Student: An arginine on a target strand, held between aspartates of an antibody Fv, stands out at this site on the bacterial endolytic peptidoglycan transglycosylase RlpA.

The target is: MVAAGGTAAIAKTEKGRASWYAMTSRTASGERANPNAMTAAHRRLKFGTRVKVTNKRNGRSVVVCINDRGPFVRGRIIDVTRAAAKELGFIRAGSVMVDVDVVGRETDGCA

The starting Fv is: VH: QITLKESGPTLVKPTQTLTLTCTFSGFSLSNPLLSVSWIRQPPGKALEWLASIDALDAKDYNPSLKSRLTVTKDTSKNQVVLTMTNMDPVDTATYYCARVDGTIIDYWGQGTLVTVSS VL: DIQMTQSPSSLSTSVGDRVTITCRASQDIHDLLAWYQQKPGKAPKLLIYDATKLQSGVASRFSGSGSGTDFTFTISSLQPEDVATYFCQQSYSWHWTFGQGTKLEIK

This is the structural model for those sequences.
């Protein structure tokens, strides 16, 4: 049973740094990167996984869909699109500490 | 202790449908980071990934075989079921089920050999 | 699809020797590569993930290196129990693909 008005975490929270990017090249899943979509890169989560990313500095959160692999930099756990970083409020900072919680998964990718 | 075990027929005739059941213990598909995959190995050939199903009932299929494959689960019984239609002698292989943590395959069943012949 | 090519296809060597097996991906997979050991009649066992990281409970004589497209698996000093076929596997794309394997035997 899911409470109304919220996205509940189903698994353990992953903690680490997020960064953002505004590429339009093809992602590891084969989807075209769209900096205006709510998508992200992750090293290990299956494509189509939906995660709630929470900016630990300001408490803002968004849900993004995994469609790419990375980041490949130690200490960084997720790279979000520019649109997601704007909603999270860390565009100028470039990176921020986040909590990442799995909240769902879409079959056949994010598009 | 994490274990997985494949069960089902060992001999199937061409055109028939194969149904295999994976029964596992030591973990449950209540953790969305975990999934169960089906992987086969024809005699003397490379392993081939077939399908997976996760805690959220999301399913993935090998694109070259997708029209022939169905994967389902029964969480209360700790079982995952693979169905593969229109079997052919080239589908003769050892079929494994395996636990996957994210994208890492960390535990495999012992496998079951399925022979497809007239 | 990402093709994984291993070499050599078979190898016969002596106890105590250093063993090196290579795996090449048809495209950049960064470090998203695993190595498995499969003994005759048995299921594969995970040895190394993320190209270089040793799985818990695996002997330290096993190691991996490389990134991008070229990867190397090493047994520093071959033991009798290491007779097996070794496979690489990529987890970069939608569906995972495996190398065809390297059969390792002792002279």
């Amino acid at each position: 049973m899911v409470a109304a008005g919220g996205t509940a975490a189903i698994a353990k929270t992953e903690k680490g740094r997020a960064s953002w990017y505004a590429m339009t090249s093809r992602t590891a899943s084969g989807e075209r990167a769209n900096p205006n979509a709510m998508t992200a890169a992750h090293r290990r989560l299956k494509f189509g996984t939906r995660v709630k990313v929470t900016n630990k500095r300001n408490g803002r959160s968004v849900v993004v869909c995994i469609n790419d692999r990375g980041p490949f930099v130690r200490g960084r756990i997720i790279d979000v699109t520019r649109a997601a970083a704007k909603e999270l409020g860390f565009i100028r900072a470039g990176s921020v500490m986040v909590d990442v919680d799995v909240v769902g998964r879409e079959t056949d990718g994010c598009a | 202790q994490i274990t997985l075990k494949e069960s089902g027929p060992t001999l199937v005739k061409p055109t028939q449908t194969l149904t295999l059941t994976c029964t596992f213990s030591g973990f449950s598909l209540s953790n969305p980071l975990l999934s169960v995959s089906w992987i086969r190995q024809p005699p003397g050939k490379a392993l081939e990934w077939l399908a997976s199903i996760d805690a959220l009932d999301a399913k993935d299929y090998n694109p070259s075989l997708k029209s022939r494959l169905t994967v389902t689960k029964d969480t209360s019984k700790n079982q995952v079921v693979l169905t593969m239609t229109n079997m052919d002698p080239v589908d003769t292989a050892t079929y494994y089920c395996a636990r996957v943590d994210g994208t890492i395959i960390d535990y495999w069943g012992q496998g079951t050999l399925v022979t497809v012949s007239s | 699809d990402i093709q994984m090519t291993q070499s050599p296809s078979s190898l016969s060597t002596s106890v105590g020797d250093r063993v090196t097996i290579t795996c090449r991906a048809s495209q950049d997979i960064h470090d998203l590569l695993a190595w498995y050991q499969q003994k005759p009649g048995k299921a594969p066992k995970l040895l190394i993930y993320d190209a270089t990281k040793l799985q818990s409970g695996v002997a330290s004589r096993f190691s991996g290196s490389g990134s991008g497209t070229d990867f190397t698996f090493t047994i520093s000093s071959l033991q009798p129990e290491d007779v097996a076929t070794y496979f690489c596997q990529q987890s970069y794309s939608w569906h995972w693909t495996f190398g065809q394997g390297t059969k390792l035997e002792i002279k």

Tutor: That is Arg105. Numbering is sequential along each chain; binder residues carry VH or VL, and all others are the target's. Structures and outcomes here are computed predictions, with no experiment behind them. Each round mutates the incumbent, the best design so far.

Student: VH Asp60 forms a salt bridge with Arg105, and VL Tyr92 rests against Ala28 and Arg69. Does VH D60E with VL Y92V favour binding or disfavour it?

Tutor: It strongly disfavours predicted binding, and no reliable pose emerges. The longer acid may fit poorly, or valine may miss the ring's contacts.

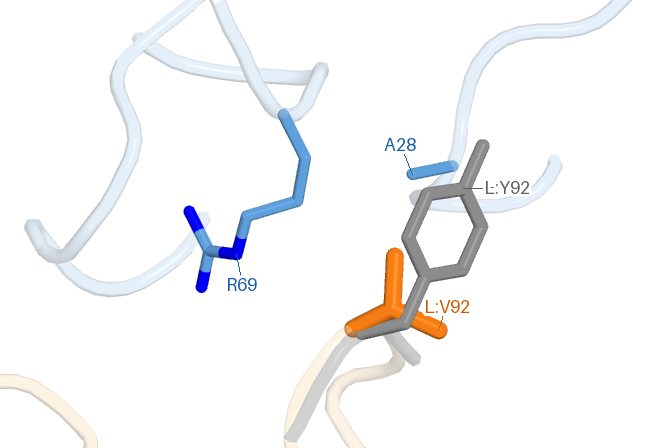
VL Y92V near Ala28 and Arg69, with the old side chain gray, the new orange and target residues blue. In every panel, a dashed line is a polar contact in that particular model; the text follows the consensus of the predictions, so the two can differ.

Student: VH Lys59 grazes Thr107, and VL Ser91 grazes Arg69. What is your estimate for VH K59S with VL S91E?

Tutor: Binding weakens greatly, by this estimate. The placement is too uncertain for contacts to explain why.

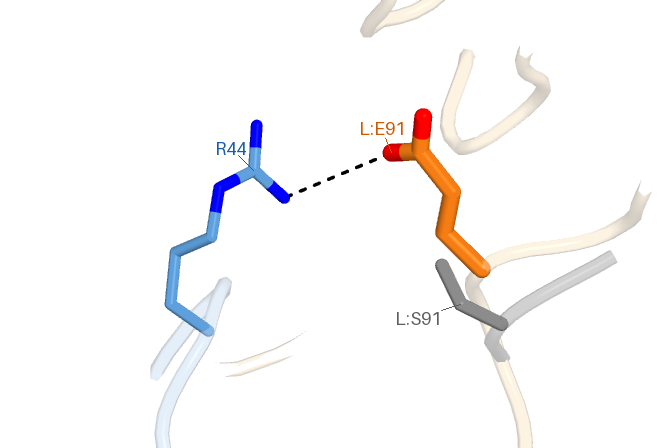
VL S91E beside the target's Arg44.

Student: VH Ser52 brushes Lys46, while VL Leu32 lies against Arg69 and Phe72. Would VH S52R with VL L32K lose grip?

Tutor: Yes, its predicted grip loosens sharply, with no dependable pose. Added positive charges plausibly repel this basic surface.

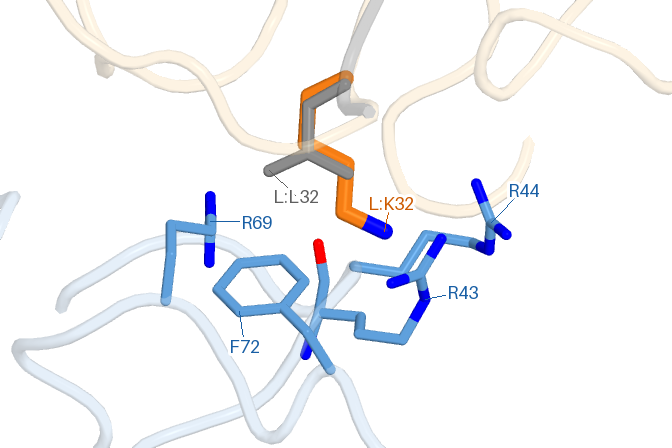
VL L32K laid onto the earlier design's pose, with Arg43, Arg44, Arg69 and Phe72.

Student: Does VH S52G, removing that serine side chain near Lys46, favour binding?

Tutor: It seems to make little predicted difference, so the incumbent stays. Glycine has no steady contact, suggesting the serine contributes little.

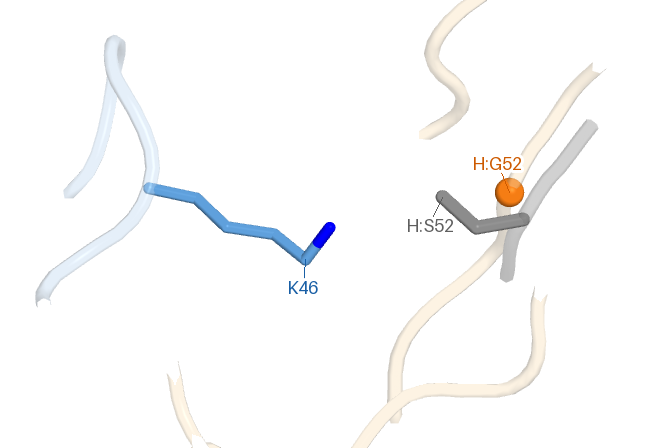
VH S52G beside the target's Lys46.

Student: VL Ser93 lightly meets Ala28 and Phe47. Does VL S93G strengthen, weaken or preserve binding?

Tutor: It strengthens predicted binding and becomes the incumbent. The same light contacts remain, so I infer that glycine's small size or flexibility helps the loop settle.

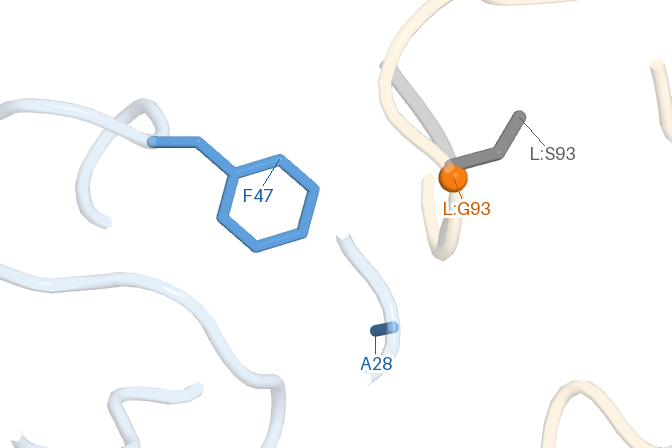
VL S93G with Ala28 and Phe47.

Student: Would VL G93T, at that same spot beside Ala28 and Phe47, lose grip?

Tutor: Yes, the modelled grip loosens greatly. Threonine grazes only Ala28, and neighbouring VL Trp94 loses Ser29 and Gly109. A branched side chain probably distorts the loop.

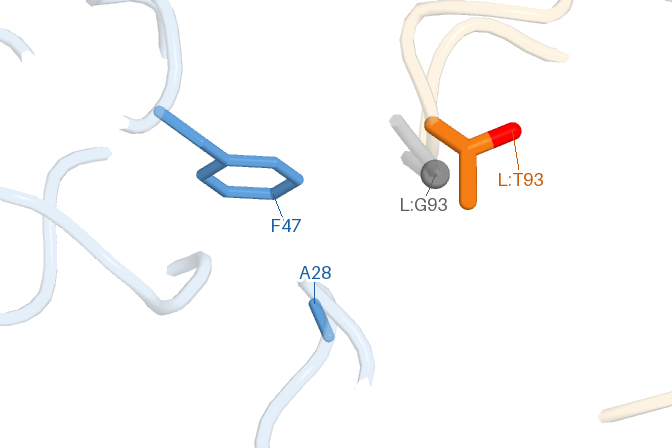
VL G93T with Ala28 and Phe47.

Student: VH Ala58 sits against Arg105, VL Asp31 pairs with Arg43, and VL Gly93 skims Ala28 and Phe47. Do VH A58N, VL D31N and VL G93S favour binding?

Tutor: Together they heavily disfavour it in the prediction, leaving no trustworthy pose. Restoring serine undoes an earlier gain, but its share of the loss is unknown.

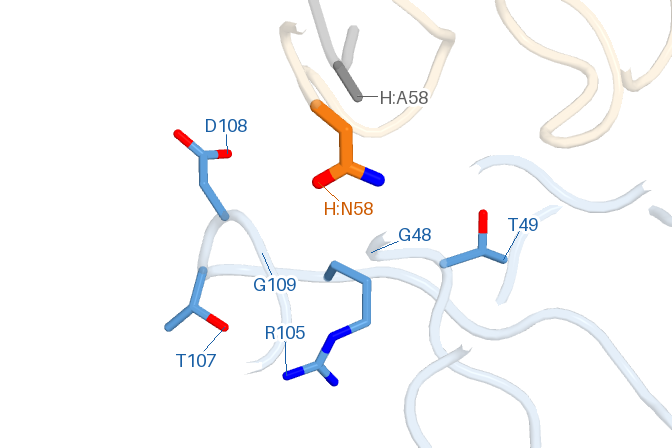
VH A58N with target residues including Arg105, Thr107 and Gly109.

Student: VH Ser30 brushes Ala9, and VL Leu32 contacts Arg69 and Phe72. Your best estimate for VH S30D with VL L32Y?

Tutor: Binding strengthens, by this estimate, and both carry forward. The tyrosine keeps leucine's partners and hydrogen-bonds to the Arg43 backbone, while the aspartate merely grazes Ile10. Elsewhere, the VH Lys59 backbone gains a bond to Thr107, and VL Tyr92 loses one to Arg69. A ring offering both packing and a hydroxyl may explain the gain, though neither mutation is tested alone.

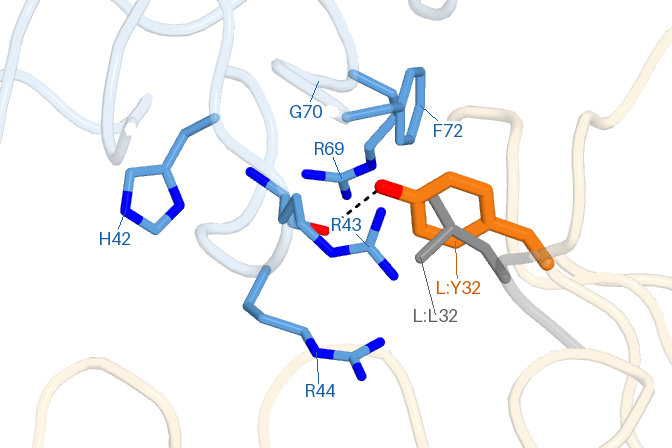
VL L32Y with target residues including Arg43, Arg69 and Phe72.

Student: VH Ala58 touches Arg105, and VL Asp50 forms salt bridges with Arg43 and Arg44. Would VH A58I with VL D50L lose grip?

Tutor: Yes, its grip is expected to loosen. Isoleucine still meets Arg105, but leucine finds no steady partner, and VH Lys59 loses its Thr107 bond. Lost charge pairing or added bulk could outweigh new contacts with Lys46.

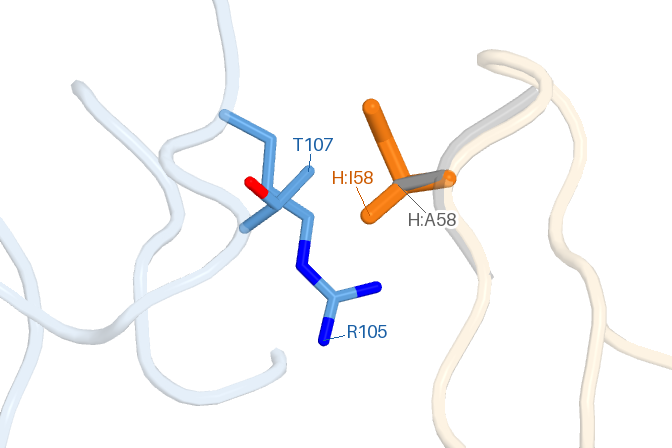
VH A58I beside Arg105 and Thr107.

Student: VH Val100 skims Lys46, VL His30 leans on Phe72, and VL Tyr92 covers Ala28 and Arg69. Do VH V100Q, VL H30I and VL Y92Q favour binding?

Tutor: They strongly disfavour computed binding. The first two keep their partners, while VL Gln92 trades the ring's packing for a hydrogen bond to the Ala28 backbone. Both rounds replacing this tyrosine fare badly, suggesting the ring matters, though neither isolates it.

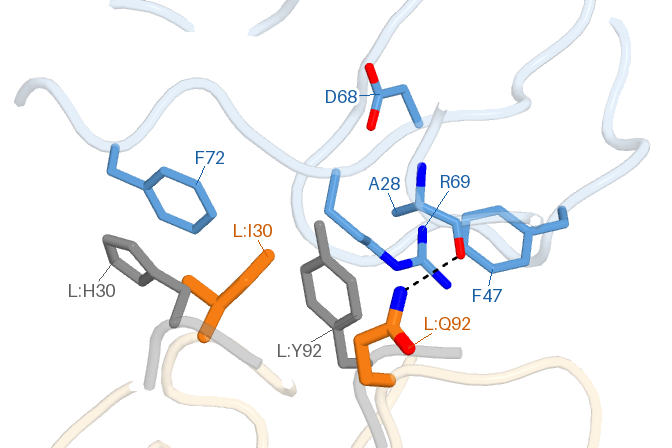
VL Y92Q and VL H30I with target residues including Ala28, Arg69 and Phe72.

Student: VH Ala58 still lies against Arg105. Does VH A58E alone strengthen, weaken or preserve binding?

Tutor: It weakens predicted binding. Glutamate contacts Arg105 and Thr107 without forming a salt bridge, and the VH Lys59 bond to Thr107 disappears. Every larger residue tried here accompanies a loss, so space may be tight.

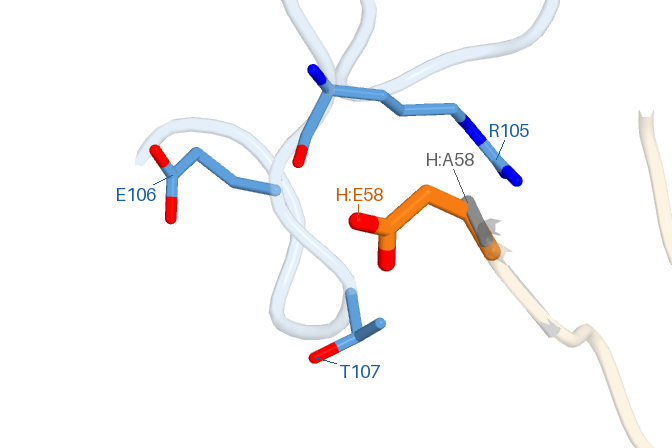
VH A58E with Arg105, Glu106 and Thr107.

Student: VH Ile104 now only brushes Arg44, while VL Asp50 pairs with Arg43 and Arg44. Would VH I104W with VL D50Q lose grip?

Tutor: No, its predicted grip stays about the same, and the incumbent stands. Neither new residue holds a steady contact, and VL Asp31 loses Arg43. VH Asp101 gains a salt bridge with Arg44, which may compensate.

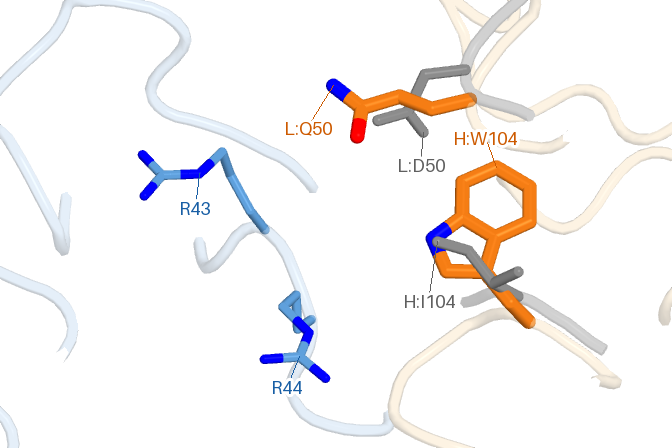
VL D50Q and VH I104W with Arg43 and Arg44.

Student: VH Pro32 rests on Ile10 and Val102, VL Asp31 pairs with Arg43, and VL Trp94 spans Ser29, Phe47, Thr107 and Gly109. Do VH P32V, VL D31N and VL W94R favour binding?

Tutor: They favour it in the prediction, and all join the incumbent. Valine contacts Ala11 and Val102 and makes a backbone-to-backbone hydrogen bond with Ile10, plausibly because it has the amide hydrogen proline lacks. Asparagine has no steady partner, and arginine keeps only Phe47. VH Asp101 also gains a backbone bond to Arg44. These bonds may outweigh the losses, but no single mutation can take the credit.

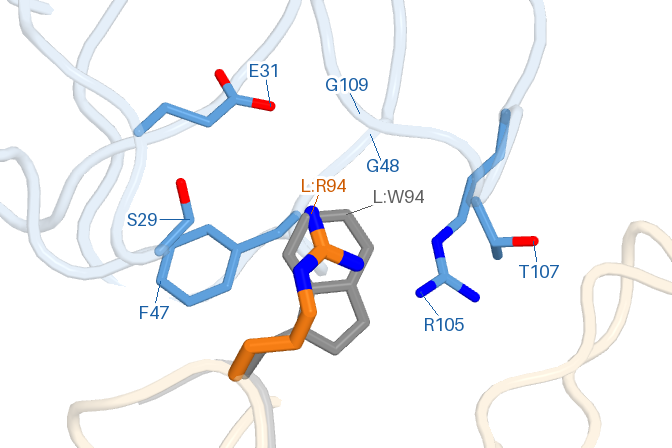
VL W94R with target residues including Ser29, Glu31 and Phe47.

Student: VH Asp54 touches Lys46 and pairs with Arg105, VH Asp101 holds Arg44, and VL Arg94 meets Phe47. Your estimate for VH D54L, VH D101E and VL R94S?

Tutor: Binding weakens greatly, by this estimate. Leucine keeps Lys46 but loses the salt bridge, glutamate lets go of Arg44, and serine bonds to the Ser29 backbone. VH Ser35 and VH Gly102 also lose their bonds to Lys46. Disrupting this polar network is the likely cost.

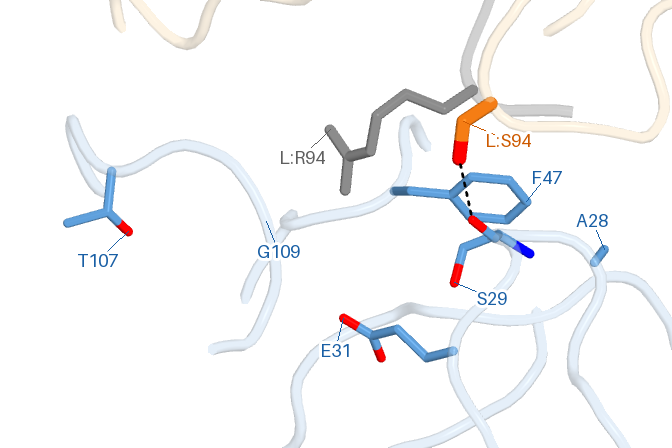
VL R94S with target residues including Ser29, Glu31 and Phe47.

Student: Would VL R94K alone, replacing the arginine against Phe47, lose grip?

Tutor: No, its modelled grip is about the same, so arginine stays. Lysine lies against Ser29 and Phe47, suggesting either long, positive side chain serves.

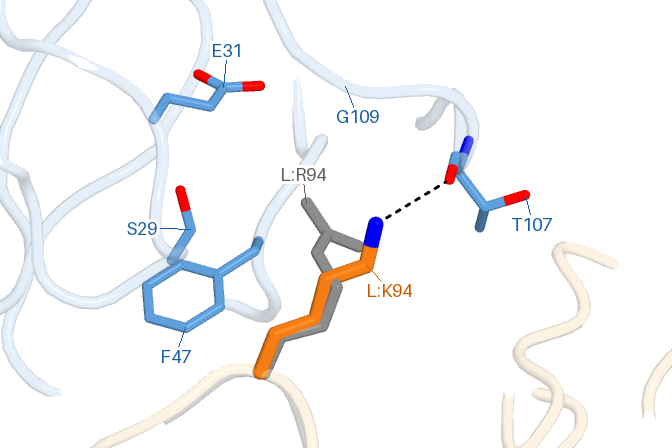
VL R94K with target residues including Ser29 and Phe47.

Student: VH Ser35 and the VH Gly102 backbone hydrogen-bond to Lys46, while VH Thr103 skims Arg43, Arg44 and Arg69. Do VH S35R, G102Y and T103S favour binding?

Tutor: They sharply disfavour predicted binding, and no reliable pose remains. Bulk and positive charge around Lys46 are plausible causes, but the mutations cannot be separated.

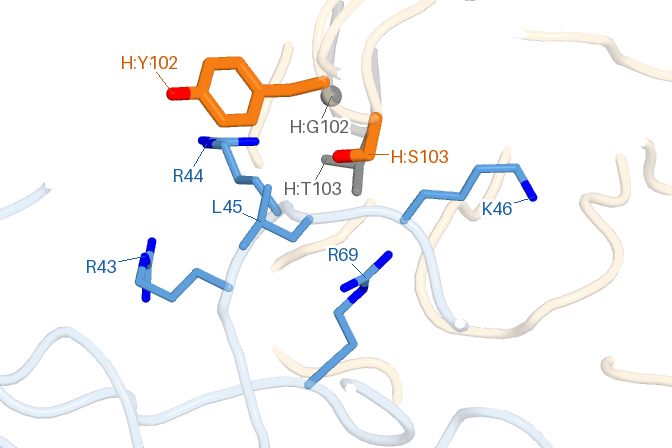
VH G102Y and T103S with target residues including Arg44, Lys46 and Arg69.

Student: Which design comes out best overall?

Tutor: The incumbent carrying VH S30D and P32V with VL D31N, L32Y, S93G and W94R. Its predicted binding is far better than the starting design's, and its interface is modelled with confidence.

Its sequence is: VH: QITLKESGPTLVKPTQTLTLTCTFSGFSLDNVLLSVSWIRQPPGKALEWLASIDALDAKDYNPSLKSRLTVTKDTSKNQVVLTMTNMDPVDTATYYCARVDGTIIDYWGQGTLVTVSS VL: DIQMTQSPSSLSTSVGDRVTITCRASQDIHNYLAWYQQKPGKAPKLLIYDATKLQSGVASRFSGSGSGTDFTFTISSLQPEDVATYFCQQSYGRHWTFGQGTKLEIK

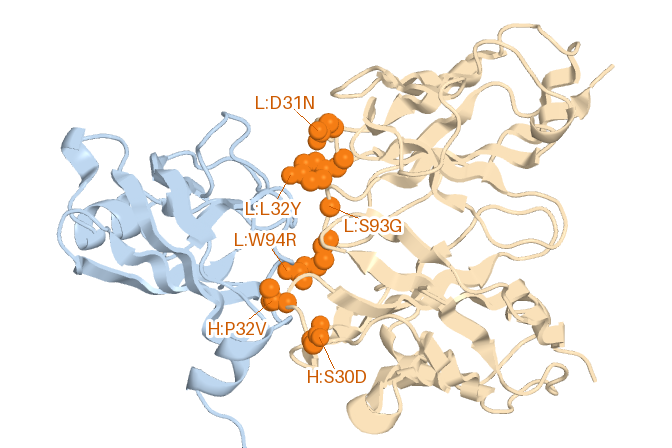
The final complex, with the target pale blue, the binder pale orange and side chains that differ from the start as orange spheres.

Student: What does this target want from a binder?

Tutor: The predictions favour short acids facing its arginines: VH Asp54 and VH Asp60 at Arg105, and VH Asp101 at Arg44. The acids at VL 31 and VL 50 seem more dispensable. Around Lys46, they favour small hydrogen-bonding partners, VH Ser35 and VH Gly102.

They also favour tyrosines at VL 32 and VL 92 against Arg69, a long side chain at VL 94 against Phe47, and a hydrophobic residue at VH 32 whose backbone can bond to Ile10. Much of this is inferred from combined mutations. Single mutations directly support glycine at VL 93, and alanine over glutamate at VH 58. Avoid enlarging those two positions, and be wary of lengthening the VH aspartates or adding positive charge near Lys46 and Arg69.